# Single-residue replacements in an antibody Fv against RelE

The target is the addiction module toxin RelE: MRIYSKSTLIEFWKKNPKSEKQLRAFYSIIKNTEFKNSNEVIALFNTADVVKDGKIIFNICRNDFRLIVKFNYQKHAAFIRFIGTHKEYDKLNIESL

The starting Fv, with heavy (H:) and light (L:) chains each numbered sequentially: VH: QVQLVQSGAEVKKPGSSVKVSCKASGYTFSDYEISWVRQAPGQGLEYLGIIDILFDSTNYNEKFKGRVTITADKSTSTAYMELSSLRSEDTAVYYCARGTNLRTRRSGAMGVWGQGTMVTVSS VL: DVVMTQSPLSLPVTLGQPASISCRSSQSLVYSEGKSLLYWFQQRPGQSPRRLIYEASNRDSGVPDRFSGSGSGTDFTLKISRVEAEDVGVYYCMQSLKGRQTFGQGTKLEIK

All structures and binding effects here come from computation rather than measurement.

## 1. H:F55T

Predicted binding affinity following H:F55T turns out far lower. In the starting design, this CDR-H2 phenylalanine rests against target Q22, A25, F26, I29, F45 and I60, while its backbone hydrogen-bonds to those of C61 and R62. The mutant cannot be placed reliably, so its contacts are unknown. Threonine is probably too small and polar to fill this largely hydrophobic site. The starting design remains the parent sequence.

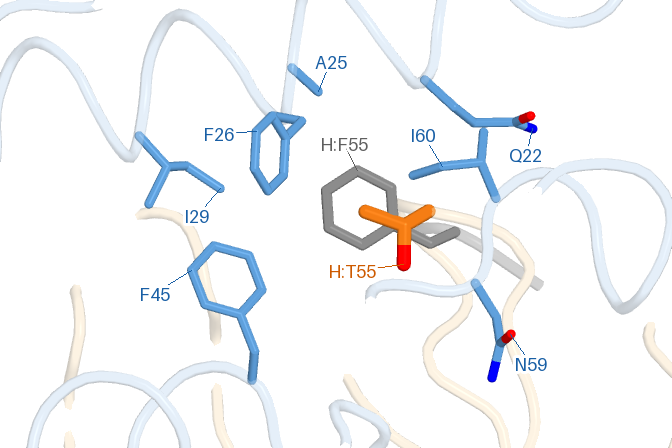
H:F55T, with the old side chain in gray, the new one in orange, and target Q22, A25, F26, I29, F45, N59 and I60 in blue. Throughout, dashed lines are the polar contacts of just the one model drawn; the text counts only contacts that most of the models share.

## 2. L:S32Y

If L:S32Y is made, binding to the target is expected to be poorer. The CDR-L1 serine sits against target E40, a helix residue, and hydrogen-bonds to it. Modelling gives no trustworthy arrangement for the mutant, but a bulky ring plausibly cannot reproduce such a short-range polar contact. Serine stays.

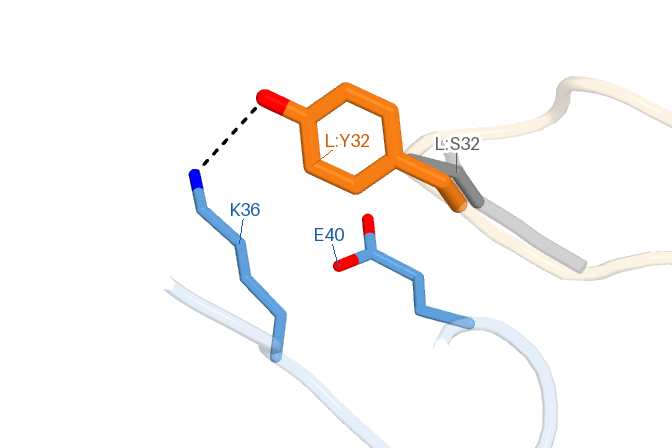
L:S32Y beside target K36 and E40.

## 3. H:R105K

Computed binding after H:R105K is stronger. The CDR-H3 arginine hydrogen-bonds to target T33 and lies against T33 and L44. Lysine preserves these contacts and adds a hydrogen bond to the backbone of target N32. Its compact amine may fit here more easily than the broad guanidinium group while supplying the same charge. H:R105K enters the parent sequence.

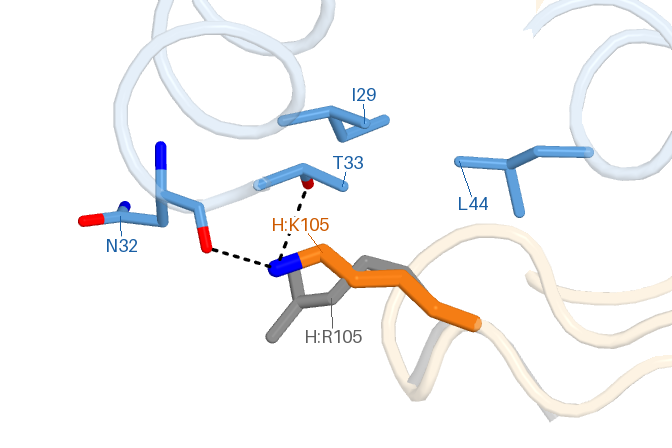
H:R105K with target I29, N32, T33 and L44.

## 4. H:K105Q

For the H:K105Q variant, predicted binding to the target deteriorates sharply. Glutamine still hydrogen-bonds to target T33 and touches L44, but loses the N32 backbone bond and the packing against T33. Elsewhere, H:S57 no longer rests against target T47. Since both lysine and arginine fare better, the missing positive charge may matter, although no salt bridge is seen. Lysine is retained.

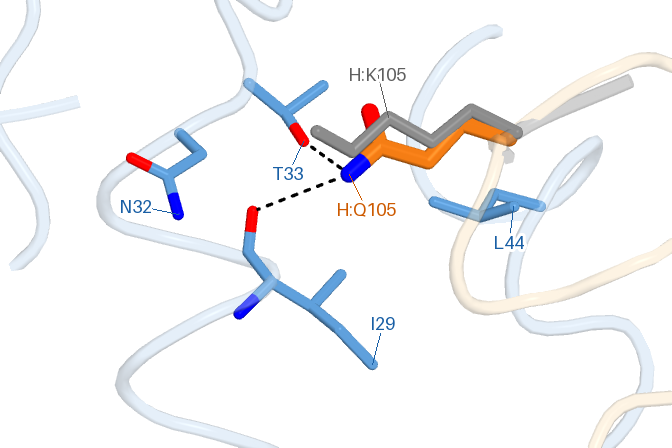
H:K105Q with target I29, N32, T33 and L44.

## 5. H:D52N

Modelled affinity following H:D52N turns out higher. The CDR-H2 aspartate only grazes target T47, whereas asparagine settles against it. A neutral amide is probably easier to bury there than a carboxylate. The gain comes despite losses elsewhere: the packing of H:S57 against T47, the H:K105 bond to the target N32 backbone, and the L:V30 backbone bond to target N39. Those contacts therefore look dispensable. H:D52N joins the parent sequence.

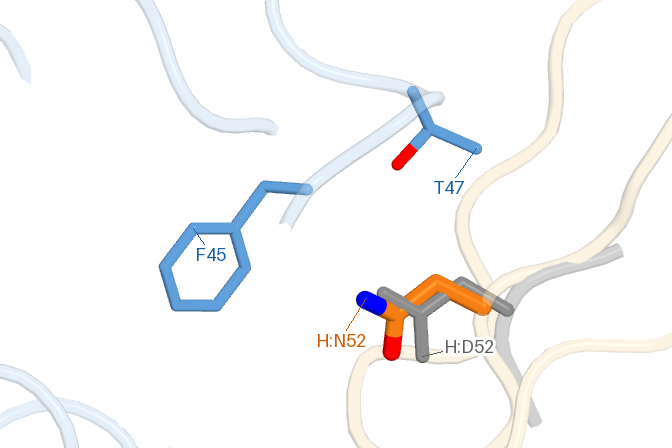
H:D52N near target F45 and T47.

## 6. H:N101D

With H:N101D, binding to the target is predicted to be poorer. This CDR-H3 position makes only marginal contact with target L44 as either residue, and neighbouring H:T100 gains packing against L44. The contacts do not explain the decline; a cost from the added negative charge is one possibility. The parent sequence is unchanged.

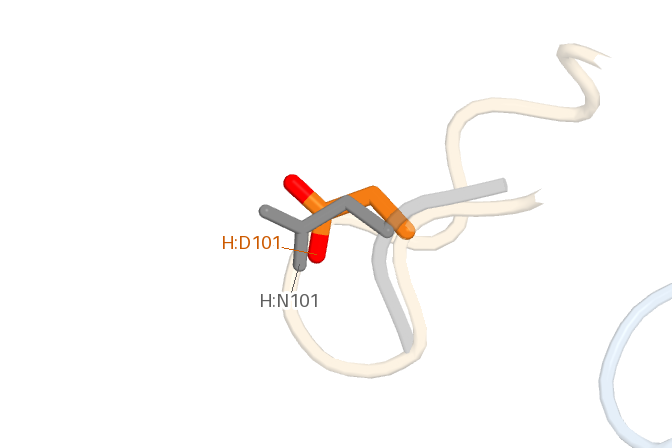
H:N101D, with no target residue near enough to be shown.

## 7. H:R103T

Binding after H:R103T is computed to be weaker. The CDR-H3 arginine brushes A25, S28 and I29 on a target helix, while threonine has no consistent contact with the target. The reach of the long side chain may contribute more than its light contacts suggest. Arginine stays.

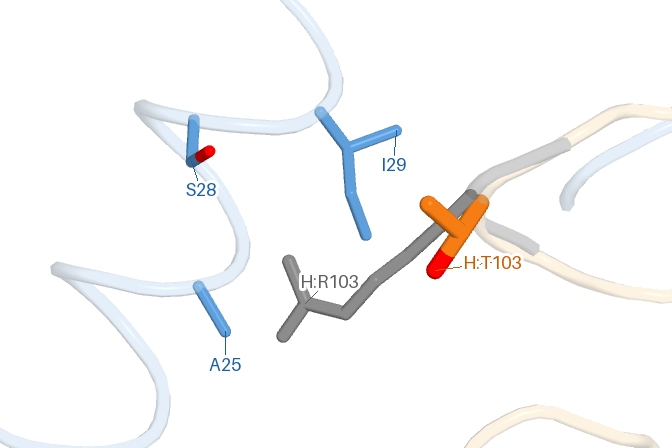
H:R103T alongside target A25, S28 and I29.

## 8. H:L54Y

For the H:L54Y mutant, modelled binding deteriorates greatly. The CDR-H2 leucine touches target A25, and its backbone hydrogen-bonds to Q22. Tyrosine keeps both interactions and also leans on Q22, so no lost contact accounts for the result. The larger, more polar ring may be hard to accommodate against this helix. The replacement is dropped.

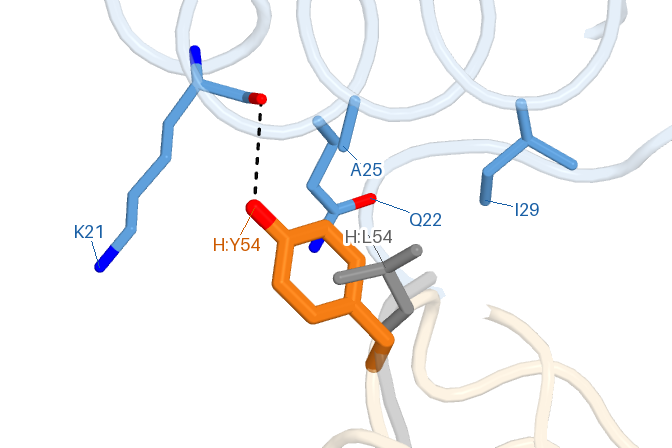
H:L54Y with target K21, Q22, A25 and I29.

## 9. L:S96H

Predicted affinity following L:S96H comes out lower. The CDR-L3 serine scarcely reaches target N46, whereas histidine presses against it and forms a hydrogen bond. The L:V30 backbone also regains its bond to target N39. These additions leave the decline unexplained, though burying the imidazole could cost more than they return. The parent sequence keeps serine.

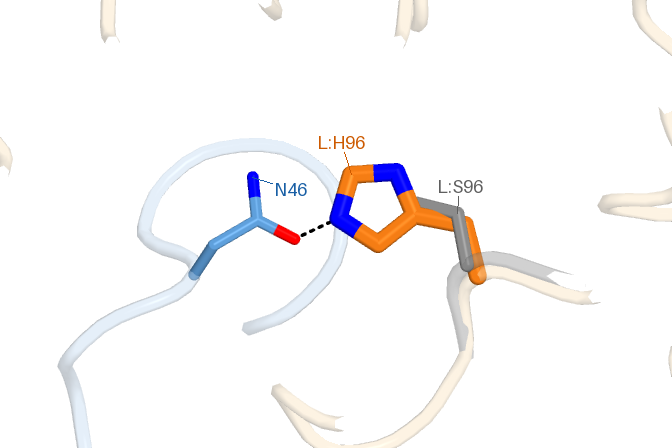
L:S96H next to target N46.

## 10. H:K105L

If H:K105L is made, binding is expected to be poorer. Lysine lies against target T33 and L44; leucine does the same and reaches F35, while H:T100 gains packing against L44. The extra nonpolar contact apparently cannot substitute for the amine. Together with the glutamine mutant, this suggests a preference for positive charge at H:105. Lysine remains.

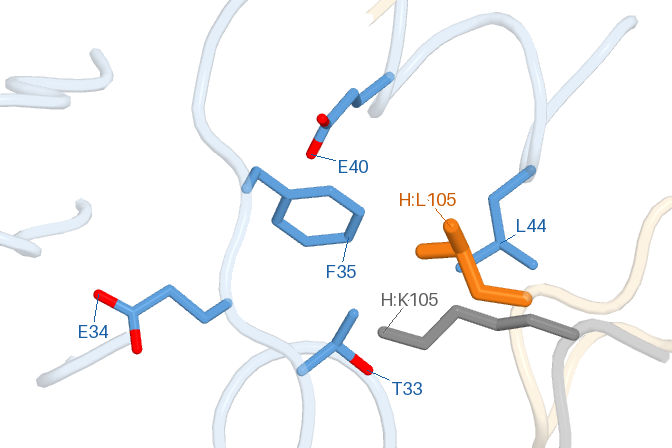
H:K105L among target T33, E34, F35, E40 and L44.

## 11. H:S57Y

Modelled binding after H:S57Y is much weaker. The CDR-H2 serine hydrogen-bonds to target T47 and sits against target N59. Tyrosine gives up both interactions and simply rests on T47.

The effects spread across the interface. H:E33 loses its packing against target N46 and its bond to that residue's backbone, and H:I50 also loses its packing there. H:F55 and L:K98 gain contacts with target I29 and I42, respectively, but H:K74 comes close to the like-charged target K21. The ring probably forces the Fv to sit differently. Serine is kept.

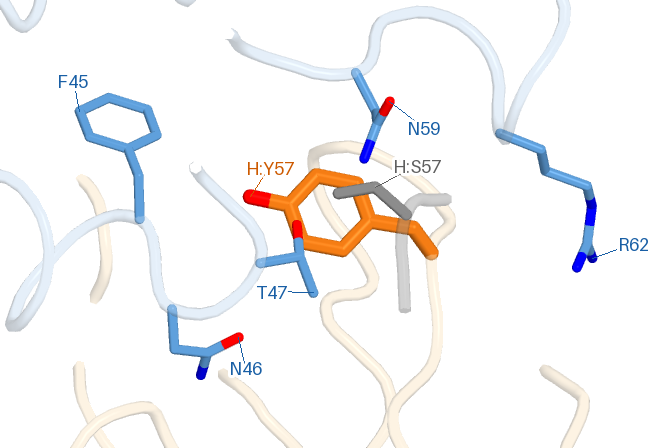
H:S57Y with target F45, N46, T47, N59 and R62.

## 12. H:S57G

For the H:S57G variant, binding is predicted to deteriorate severely. Glycine has no hydroxyl to bond with target T47 and makes only faint contact with it and target N59. H:N52 loses its packing against T47 too. New contacts of H:F55 with target A25 and I29, and a hydrogen bond from H:D56 to target Q22, do not compensate. Small size alone seems insufficient at H:57, and the parent sequence stands.

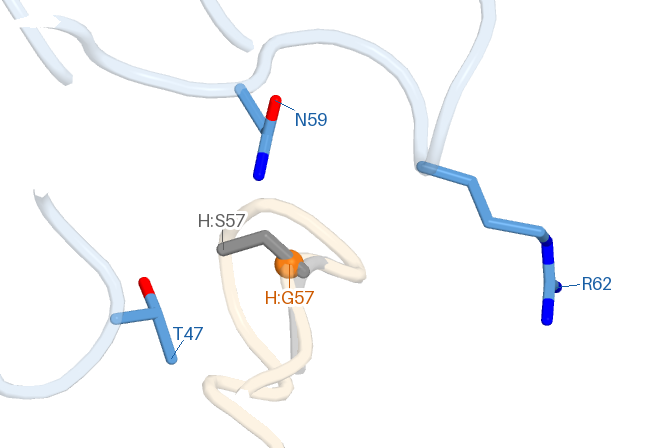
H:S57G with target T47, N59 and R62.

## 13. H:D56E

Computed affinity following H:D56E turns out higher. At this CDR-H2 position, both acids lie against target R62 and form a salt bridge with it, so the contacts alone do not distinguish them. The extra methylene of glutamate may let the charges pair with less strain. H:D56E is carried into the parent sequence.

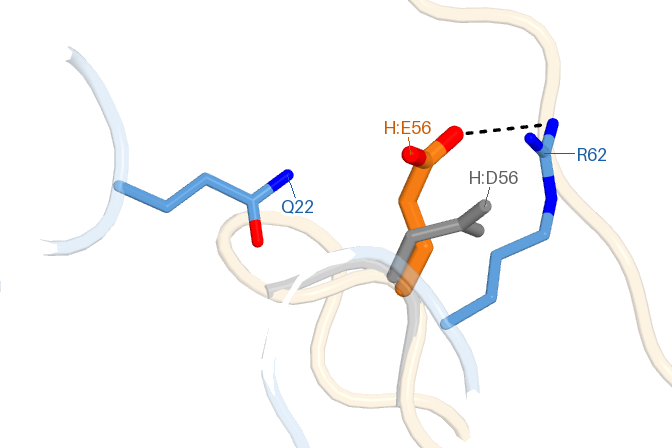
H:D56E beside target Q22 and R62.

## 14. H:S57I

If H:S57I is made, binding is expected to be far poorer. Serine supplies the hydrogen bond to target T47 and the contact with target N59, while the mutant's placement is too uncertain to assign contacts. Isoleucine is branched and lacks a hydroxyl. Taken with tyrosine and glycine, it suggests that H:57 needs a side chain that is both small and able to hydrogen-bond. Serine stays.

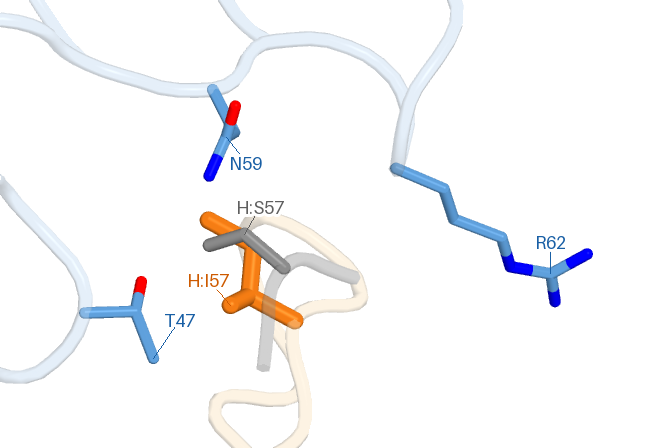
H:S57I with target T47, N59 and R62.

## 15. H:F55G

Predicted binding after H:F55G is much weaker. Glycine preserves the main-chain hydrogen bond with target R62 but loses all the ring's packing against Q22, F26, F45 and I60. H:N52 also loses its packing against target T47. In line with the threonine mutant, the large hydrophobic side chain appears to provide most of this position's value. Phenylalanine is retained.

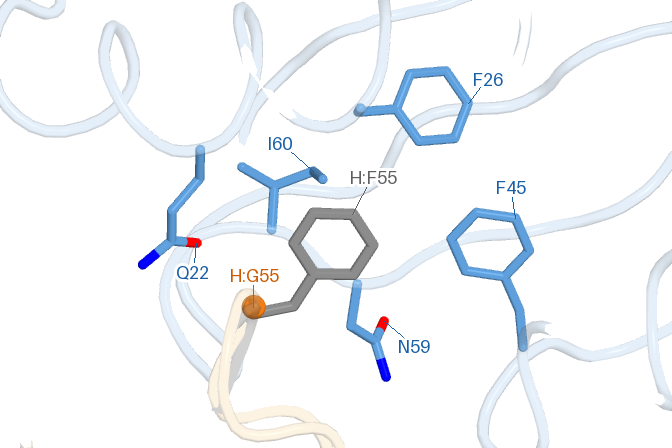
H:F55G with target Q22, F26, F45, N59 and I60.

## Final design and what RelE wants from a binder

The best design carries H:D52N, H:D56E and H:R105K. It is predicted to bind far better than the starting Fv, and its interface is modelled with confidence.

Final sequence: VH: QVQLVQSGAEVKKPGSSVKVSCKASGYTFSDYEISWVRQAPGQGLEYLGIINILFESTNYNEKFKGRVTITADKSTSTAYMELSSLRSEDTAVYYCARGTNLRTKRSGAMGVWGQGTMVTVSS VL: DVVMTQSPLSLPVTLGQPASISCRSSQSLVYSEGKSLLYWFQQRPGQSPRRLIYEASNRDSGVPDRFSGSGSGTDFTLKISRVEAEDVGVYYCMQSLKGRQTFGQGTKLEIK

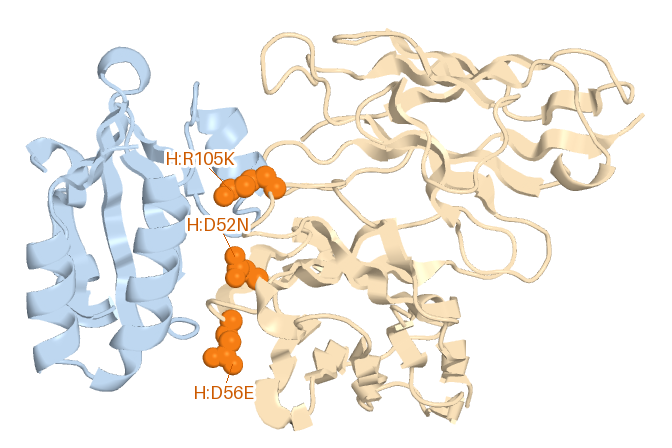
The whole final complex, with RelE in pale blue, the Fv in pale orange, and side chains that differ from the start as orange spheres.

The predictions favor an interface centred on CDR-H2. H:F55 supplies a large hydrophobic ring for the site formed by target Q22, F26, F45 and I60, and H:S57 offers a small hydroxyl side chain to T47. Around them, the preferred residues are a neutral amide at H:52 against T47, leucine over tyrosine at H:54 against A25, and glutamate over aspartate at H:56 for the R62 salt bridge.

In CDR-H3, lysine is the best of the residues tried at H:105, beside target T33 and L44, and H:N101 and H:R103 are worth keeping. The light chain does better with serine than with the rings tried at L:32, facing target E40, and L:96, near N46. Other modelled contacts, including H:E33 with target N46, H:L102 with L44, and L:Y31 with N39, E40 and A43, are untested by replacement.

The predictions argue against shrinking H:F55, enlarging or removing the H:S57 side chain, neutralising H:R103 or H:K105, and placing an acid at H:52 or H:101. They also caution against judging a design by added contacts, since H:L54Y, L:S96H and H:K105L each gain some and still lose predicted affinity.